# A nanobody against a FimD/PapC N-terminal domain

Charged side chains, exposed backbone groups and hydrophobic patches sit close together at this site on the FimD/PapC N-terminal domain-containing protein of *Providencia hangzhouensis*. A binder has to cover the greasy parts while giving partners to the polar groups it takes out of water. Ours is a 123-residue nanobody. Nothing here has been assayed: the structures and all effects on binding are a model's predictions.

Target sequence: MVGNNVTPGKYFLNLNVGDGFIRNVSIEFKQSNDKKVIACFTKEIVSLIPFNKDTQEKINLSKINDNECIHIDKYINNFSYNVDLSKLTLTLSIPQIYLNSIRLTLASENDWDDCISVL

Starting nanobody: QVQLQESGGGLVQAGSSLRLACAATGSISSFLKIGWYRQAPGKQRGMVAIIIGNWLKEYADSVKGRFTISRDNAKNTVYLQMNSLKPEDTATYYCHARDQVIERGEEEDLNYWGQGTQVTVSS

Predicted starting complex, target first:
Amino acid sequence: MVGNNVTPGKYFLNLNVGDGFIRNVSIEFKQSNDKKVIACFTKEIVSLIPFNKDTQEKINLSKINDNECIHIDKYINNFSYNVDLSKLTLTLSIPQIYLNSIRLTLASENDWDDCISVL
Amino acid sequence: QVQLQESGGGLVQAGSSLRLACAATGSISSFLKIGWYRQAPGKQRGMVAIIIGNWLKEYADSVKGRFTISRDNAKNTVYLQMNSLKPEDTATYYCHARDQVIERGEEEDLNYWGQGTQVTVSS
């Protein structure tokens, strides 16, 4: 996903899903055995992504340890991400079929609590 | 700064319901975690129910099926609906929020605690 131009370590980046800004996150980039540097998507970070309910169930975060790096590409097709350190951004590319299709309105608690729609 | 204030505690009979509220003041953004902890006398403070990120909810085993956490973003308030209360639920209930920011070029974990609200369940 991320090329070799990111040094391993912790970064504080602006998380985006497509054009939608989510929030700042602390994320570690770890060396892979293939000389690639890979982002460690923790349970906390994955829970910020506005996945639809079917995708939330597929990932099943409640069975995943707090410090475990989640391989998002195991659960969804065509996942990728891009890091721009000059802008301090982490942008996720996620097909819309996995995301909520309705823009989130700020409202009372209900059966969904994501922040992004696809309109 | 962020301040958290709990309300809704009280003395009730076993089997009753209560709804706790945690109102947040100040500049509120998405917290990484927000929710409820409780501490009975002589025991350690323990997690009751939390919201992680935007959609993940976790509950202590002892309250699953009886307690429900929810969030009302318009009121900057997190609720704990407590049904089928038992004497073992007697405790001080605390609201907790966690965030991360960069201060002076370094990461800083911010932990906010409310002052607590007492829940007493008599048999």

Residues are numbered sequentially along each chain, without an antibody numbering scheme. At the outset, the nanobody's CDR2 lies against the target's helical stretch from Lys43 to Leu48. CDR1 meets the target's Arg23, on a strand, and CDR3 spans both regions. Each round makes one replacement in the running best.

## 1. K33T

With threonine in place of CDR1's Lys33, the design ranks better. Both side chains only graze the target's Glu44, so the contacts do not explain the gain. A short residue may simply be easier to accommodate than a long, flexible lysine near the target's positive charges. Thr33 is carried forward.

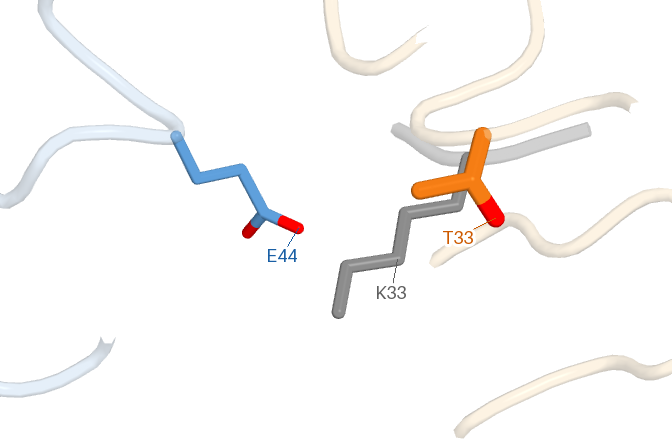
K33T beside the target's Glu44, with the old side chain in gray, the new one in orange and target residues in blue. Only one of the repeated predictions is pictured each time, with dashes for its possible hydrogen bonds; a bond that most other predictions lack is treated as absent in the text.

## 2. Q100V

Replacing Gln100 in CDR3 with valine makes predicted binding far weaker. The backbone hydrogen bond to the target's Arg23 survives, although the nanobody settles differently, and no lost contact accounts for the drop. Branching so close to the main chain might constrain the loop. Gln100 stays.

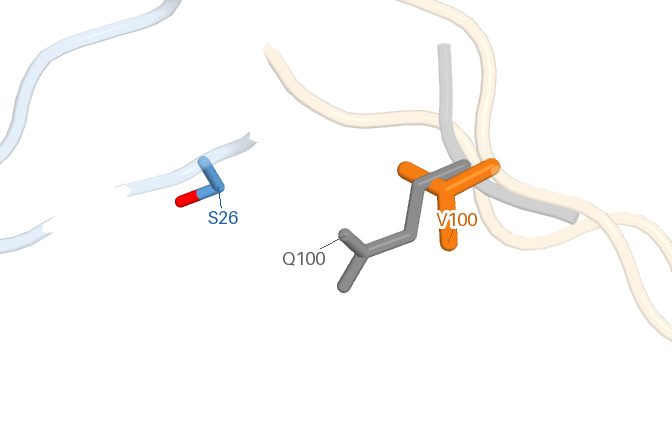
Q100V, shown with the target's Ser26.

## 3. N54L

Leucine at CDR2 position 54 gives stronger predicted binding. Asn54 touches the target's Leu48 and hydrogen-bonds to its backbone. Leucine gives up that bond, but keeps the main-chain pairing with the target's Ser47 and rests against both Leu48 and Pro50. As the complex adjusts, the nanobody's Trp55 also reaches the target's Phe51. The added nonpolar burial probably outweighs the lost bond, and Leu54 joins the running best.

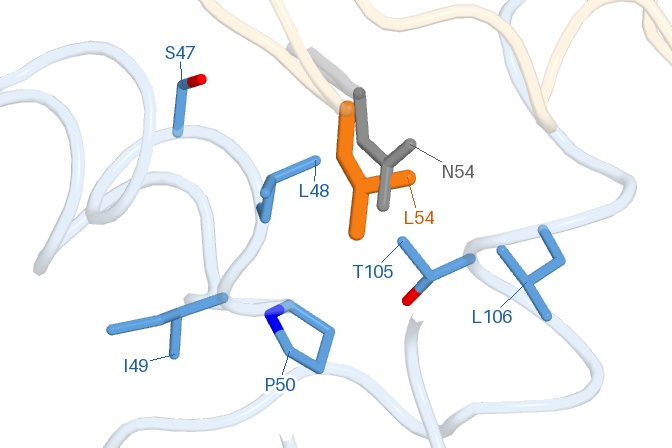
N54L with the target's Ser47, Leu48, Ile49, Pro50, Thr105 and Leu106.

## 4. I52Y

The design ranks better when Ile52, also in CDR2, becomes tyrosine. Isoleucine touches the target's Glu44 and makes a backbone hydrogen bond to Ser47. Tyrosine does both, extends to Lys43 and hydrogen-bonds to Asp66. A flat ring can lie along the methylene groups of lysine and glutamate while leaving their charged tips exposed.

The interface rearranges too. The nanobody's Gly53 gains a backbone hydrogen bond to Ser47, Leu54 reaches the target's Trp112, and Trp55 trades the target's Leu61 for Ile59. The nanobody's Leu32 and Leu56 lose touch with Leu48 and Ser47, respectively. This round cannot separate these contributions. Tyr52 is kept.

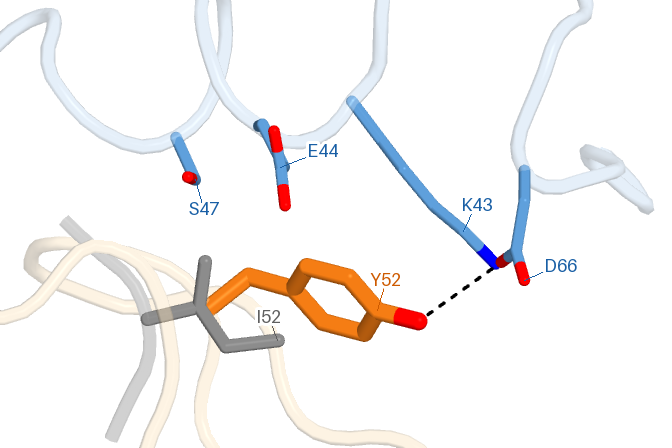
I52Y among the target's Lys43, Glu44, Ser47 and Asp66.

## 5. E107I

Changing CDR3's Glu107 to isoleucine leaves predicted binding about the same. In a shifted complex, a hydrogen bond to the target's Ser26 gives way to nonpolar contact with Lys10 and Phe12. The two ways of meeting these strands seem to be worth about as much, and the running best retains Glu107.

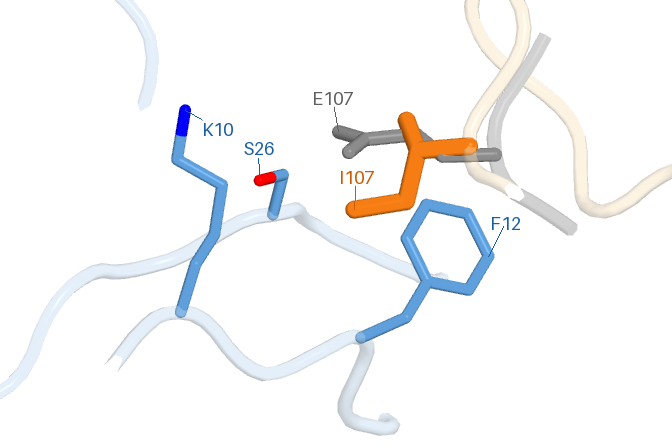
E107I near the target's Lys10, Phe12 and Ser26.

## 6. K57I

Isoleucine in place of CDR2's Lys57 ranks about level with the running best. The lysine only brushes the target's Ile116, and isoleucine finds no lasting partner. With some repositioning, the nanobody's Glu107 meets the target's Phe12 while Leu54 leaves Trp112. Position 57 looks peripheral, and the lysine remains.

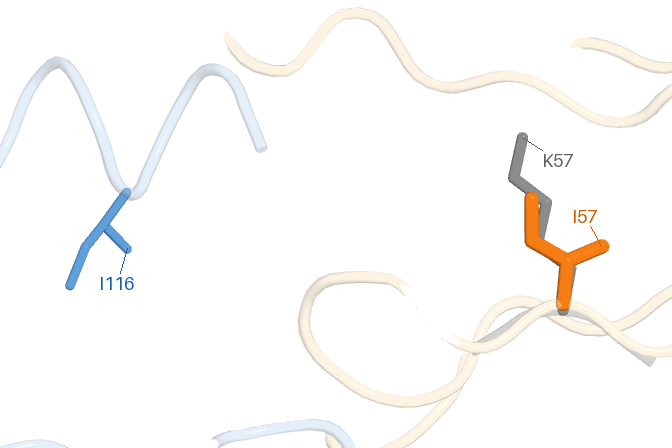
K57I, shown with the target's Ile116.

## 7. I102L

Swapping Ile102 in CDR3 for leucine makes little difference to the ranking. Either isomer leans against the target's Phe12, and the accompanying shift brings the nanobody's Glu107 to that ring as well. The patch appears to accept aliphatic bulk regardless of where it branches. Ile102 stays.

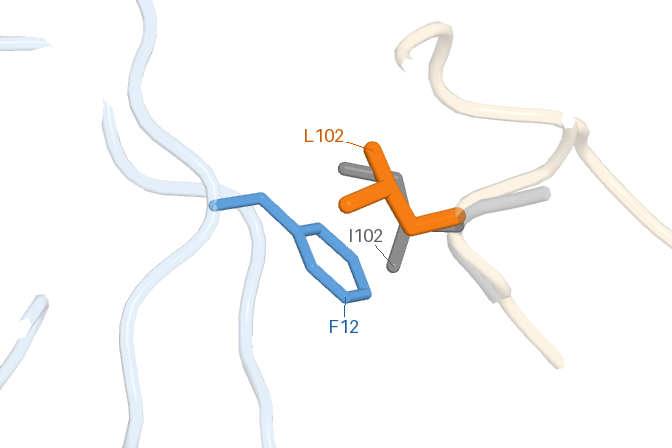
I102L beside the target's Phe12.

## 8. D99Q

Predicted binding is weaker with glutamine at CDR3 position 99. Asp99 forms a salt bridge with the target's Arg23, whereas the neutral amide holds no consistent contact. The nanobody moves, and its Leu32 also comes off Arg23. New contacts from its Tyr52, Trp55 and Ile102 to the target's Lys43, Asn60 and Asn24, respectively, apparently cannot make up for the loosened grip on the arginine. Asp99 is retained.

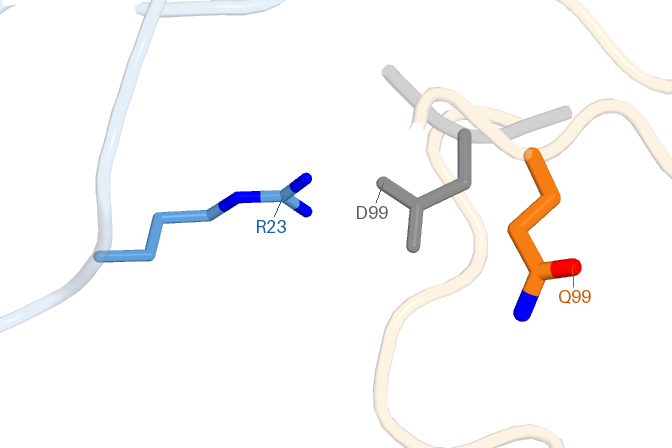
D99Q beside the target's Arg23.

## 9. R98E

Reversing the charge at CDR3 position 98, from arginine to glutamate, ranks far worse. Arg98 pairs with the target's Glu44; Glu98 has no stable partner, and in the altered complex the nanobody's Leu54 loses the target's Trp112. The replacement both removes a salt bridge and brings like charges toward each other, which may be why it costs so much. Arg98 stays.

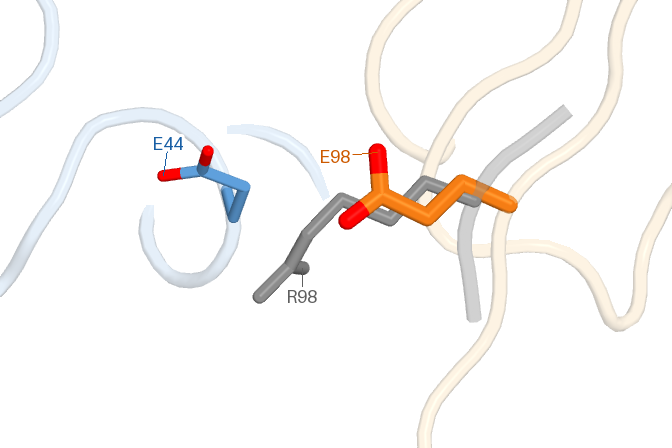
R98E, shown with the target's Glu44.

## 10. Q100W

Tryptophan in place of CDR3's Gln100 weakens predicted binding. The indole spreads over the target's Phe12, Asn24, Val25 and Ser26, while the nanobody's Lys57 gains a backbone hydrogen bond to Asn60 and its Glu107 touches Phe12. However, the backbone bond from position 100 to the target's Arg23 disappears, as does Leu32's contact with that arginine.

More contact is evidently not enough. Since valine keeps the backbone bond and fares worse still, that bond cannot be the whole explanation; the loop may favor a flexible, polar residue here. Gln100 remains.

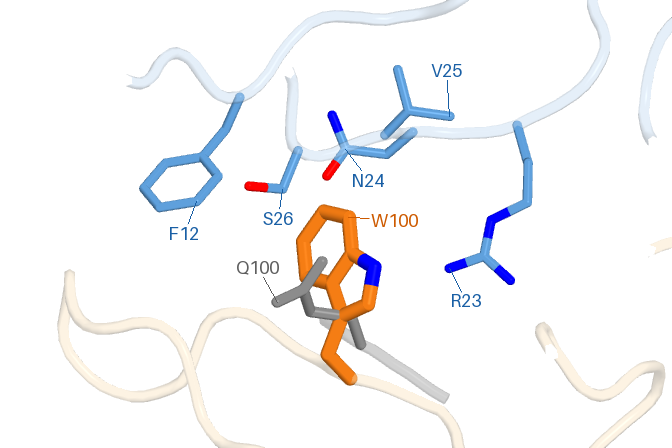
Q100W with the target's Phe12, Arg23, Asn24, Val25 and Ser26.

## 11. W55F

Trimming CDR2's Trp55 to phenylalanine leaves the design ranked far worse. Tryptophan nestles among the target's Val46, Ser47, Phe51, Gln56 and Ile59, and hydrogen-bonds to the backbone of Ser47 and Ile49. Phenylalanine, smaller and without a ring NH, loses those bonds and touches only Ser47, Gln56 and Leu61. The nanobody shifts, and its Leu54 parts from the target's Trp112. The pocket seems to need the indole's size, its donor, or both. Trp55 is retained.

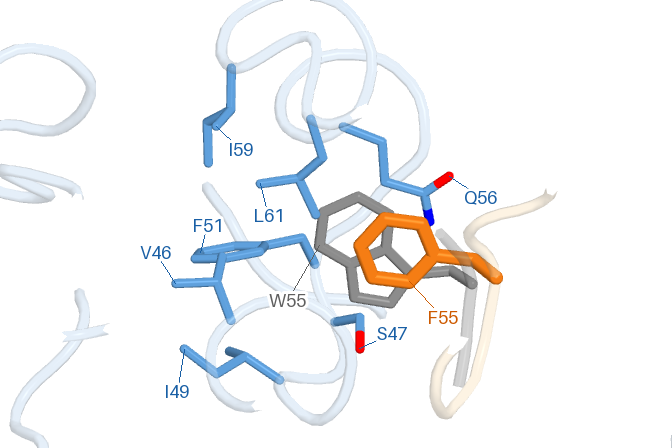
W55F among the target's Val46, Ser47, Ile49, Phe51, Gln56, Ile59 and Leu61.

## 12. Y52F

With phenylalanine at CDR2 position 52, predicted binding is essentially unchanged. Removing the hydroxyl removes the hydrogen bond to the target's Asp66, but the contacts with Lys43, Glu44 and Ser47 persist, and a shift returns the nanobody's Leu56 to Ser47. This suggests that the gain in round 4 comes mainly from the ring. The running best keeps Tyr52.

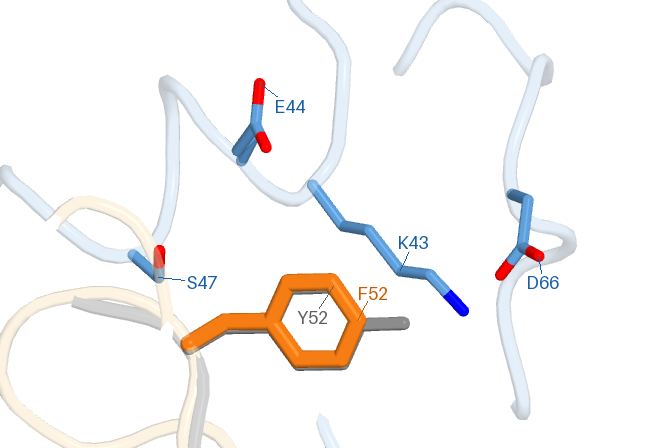
Y52F with the target's Lys43, Glu44, Ser47 and Asp66.

## 13. L32Q

Glutamine in place of CDR1's Leu32 ranks worse. Leucine lies against both Arg23 and Glu44 of the target, while glutamine touches only Glu44. The complex rearranges, breaking the salt bridge from the nanobody's Arg98 to Glu44 and separating Leu54 from the target's Trp112. The nanobody's Tyr52, Leu56 and Ile102 pick up the target's Lys43, Ser47 and Asn24, respectively, without recovering the loss. Leucine probably serves as a nonpolar spacer that steadies the charged side chains around it, and it stays.

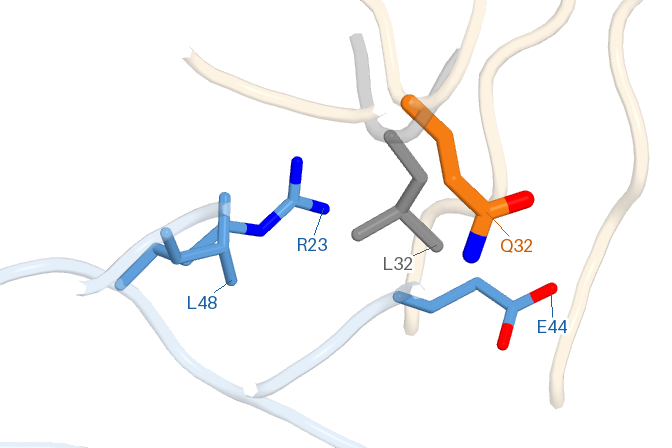
L32Q near the target's Arg23, Glu44 and Leu48.

## 14. G53I

Putting isoleucine at CDR2's Gly53 makes predicted binding far weaker. Glycine hydrogen-bonds through its backbone to the target's Ser47. With isoleucine the nanobody cannot be placed reliably, so there are no new contacts to interpret. A branched side chain may have no room this close to the helix, or the loop may need a conformation that suits glycine. Gly53 is kept.

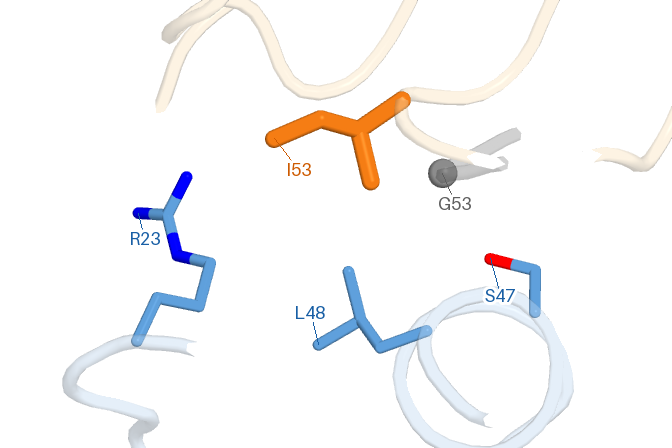
G53I, shown with the target's Arg23, Ser47 and Leu48.

## 15. W55S

The design ranks far worse with serine replacing Trp55 in CDR2. No trustworthy binding arrangement emerges. Serine is presumably much too small to fill the space between the target's Val46, Phe51 and Ile59, and too short to reproduce tryptophan's hydrogen bonds. Together with round 11, this points to the indole as an anchor, and Trp55 remains.

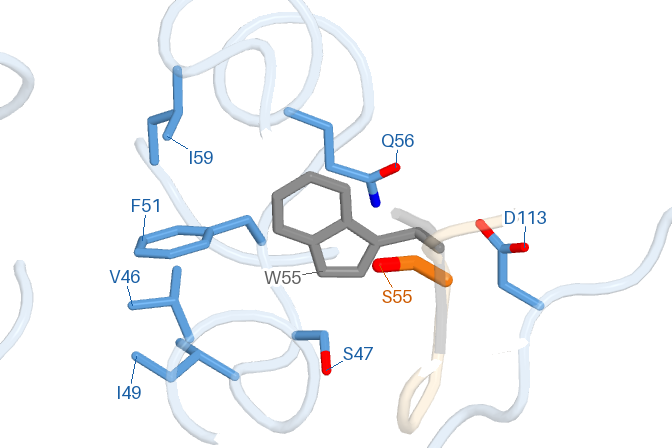
W55S with the target's Val46, Ser47, Ile49, Phe51, Gln56, Ile59 and Asp113.

## 16. D99G

Glycine at CDR3 position 99 gives weaker predicted binding. The salt bridge to the target's Arg23 goes, with nothing in its place. The nanobody's Tyr52 gains a hydrogen bond to the target's Lys43 and Glu107 touches Phe12, while Leu54 loses Trp112. Glutamine and glycine differ greatly in size yet both do worse than aspartate, so the missing charge is the likely common cause. Asp99 stays.

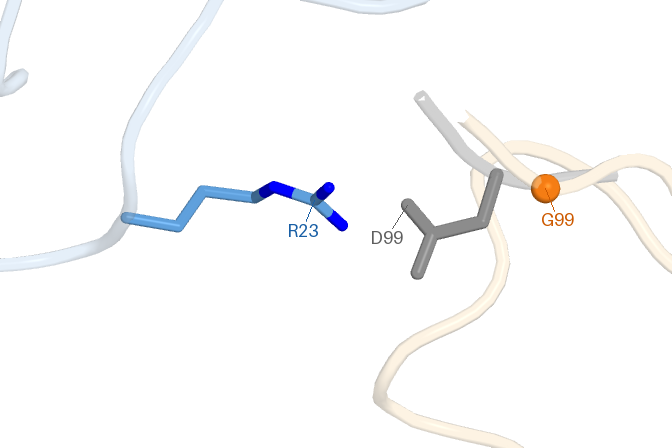
D99G beside the target's Arg23.

## What this target wants

The best design overall is the one reached in round 4, carrying K33T, I52Y and N54L. It ranks far better than the start, and its interface is predicted with confidence.

Final nanobody: QVQLQESGGGLVQAGSSLRLACAATGSISSFLTIGWYRQAPGKQRGMVAIIYGLWLKEYADSVKGRFTISRDNAKNTVYLQMNSLKPEDTATYYCHARDQVIERGEEEDLNYWGQGTQVTVSS

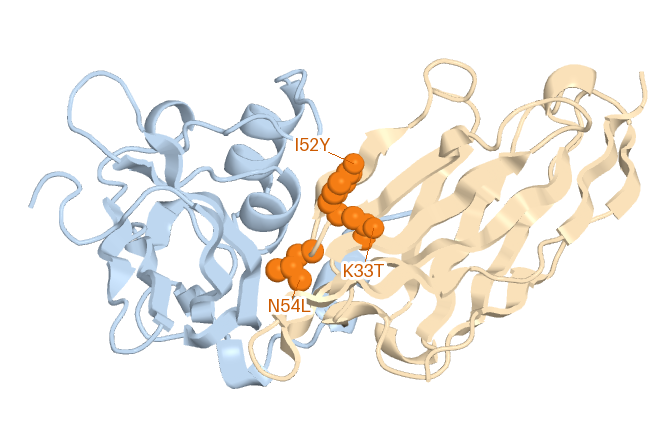
The whole final complex, with the target in pale blue, the nanobody in pale orange and the side chains that differ from the start as orange spheres.

The predictions favor a CDR2 that presses its backbone against the target's Ser47 and surrounds it with nonpolar side chains. That means an aromatic ring at nanobody position 52, with the hydroxyl optional, glycine at 53, leucine at 54 over the target's Leu48 and Pro50, and tryptophan at 55 in the pocket beside Val46, Phe51 and Ile59.

They also favor matched charges, with the nanobody's Arg98 facing the target's Glu44 and Asp99 facing Arg23. Nearby on the nanobody, leucine is preferred to glutamine at 32, threonine to lysine at 33, and glutamine to valine or tryptophan at 100. Positions 57, 102 and 107 tolerate the replacements tried.

The changes to avoid, by these predictions, are shrinking Trp55, adding bulk at Gly53, breaking either of those salt bridges, and gaining hydrophobic contact at the expense of the hold on the target's Arg23.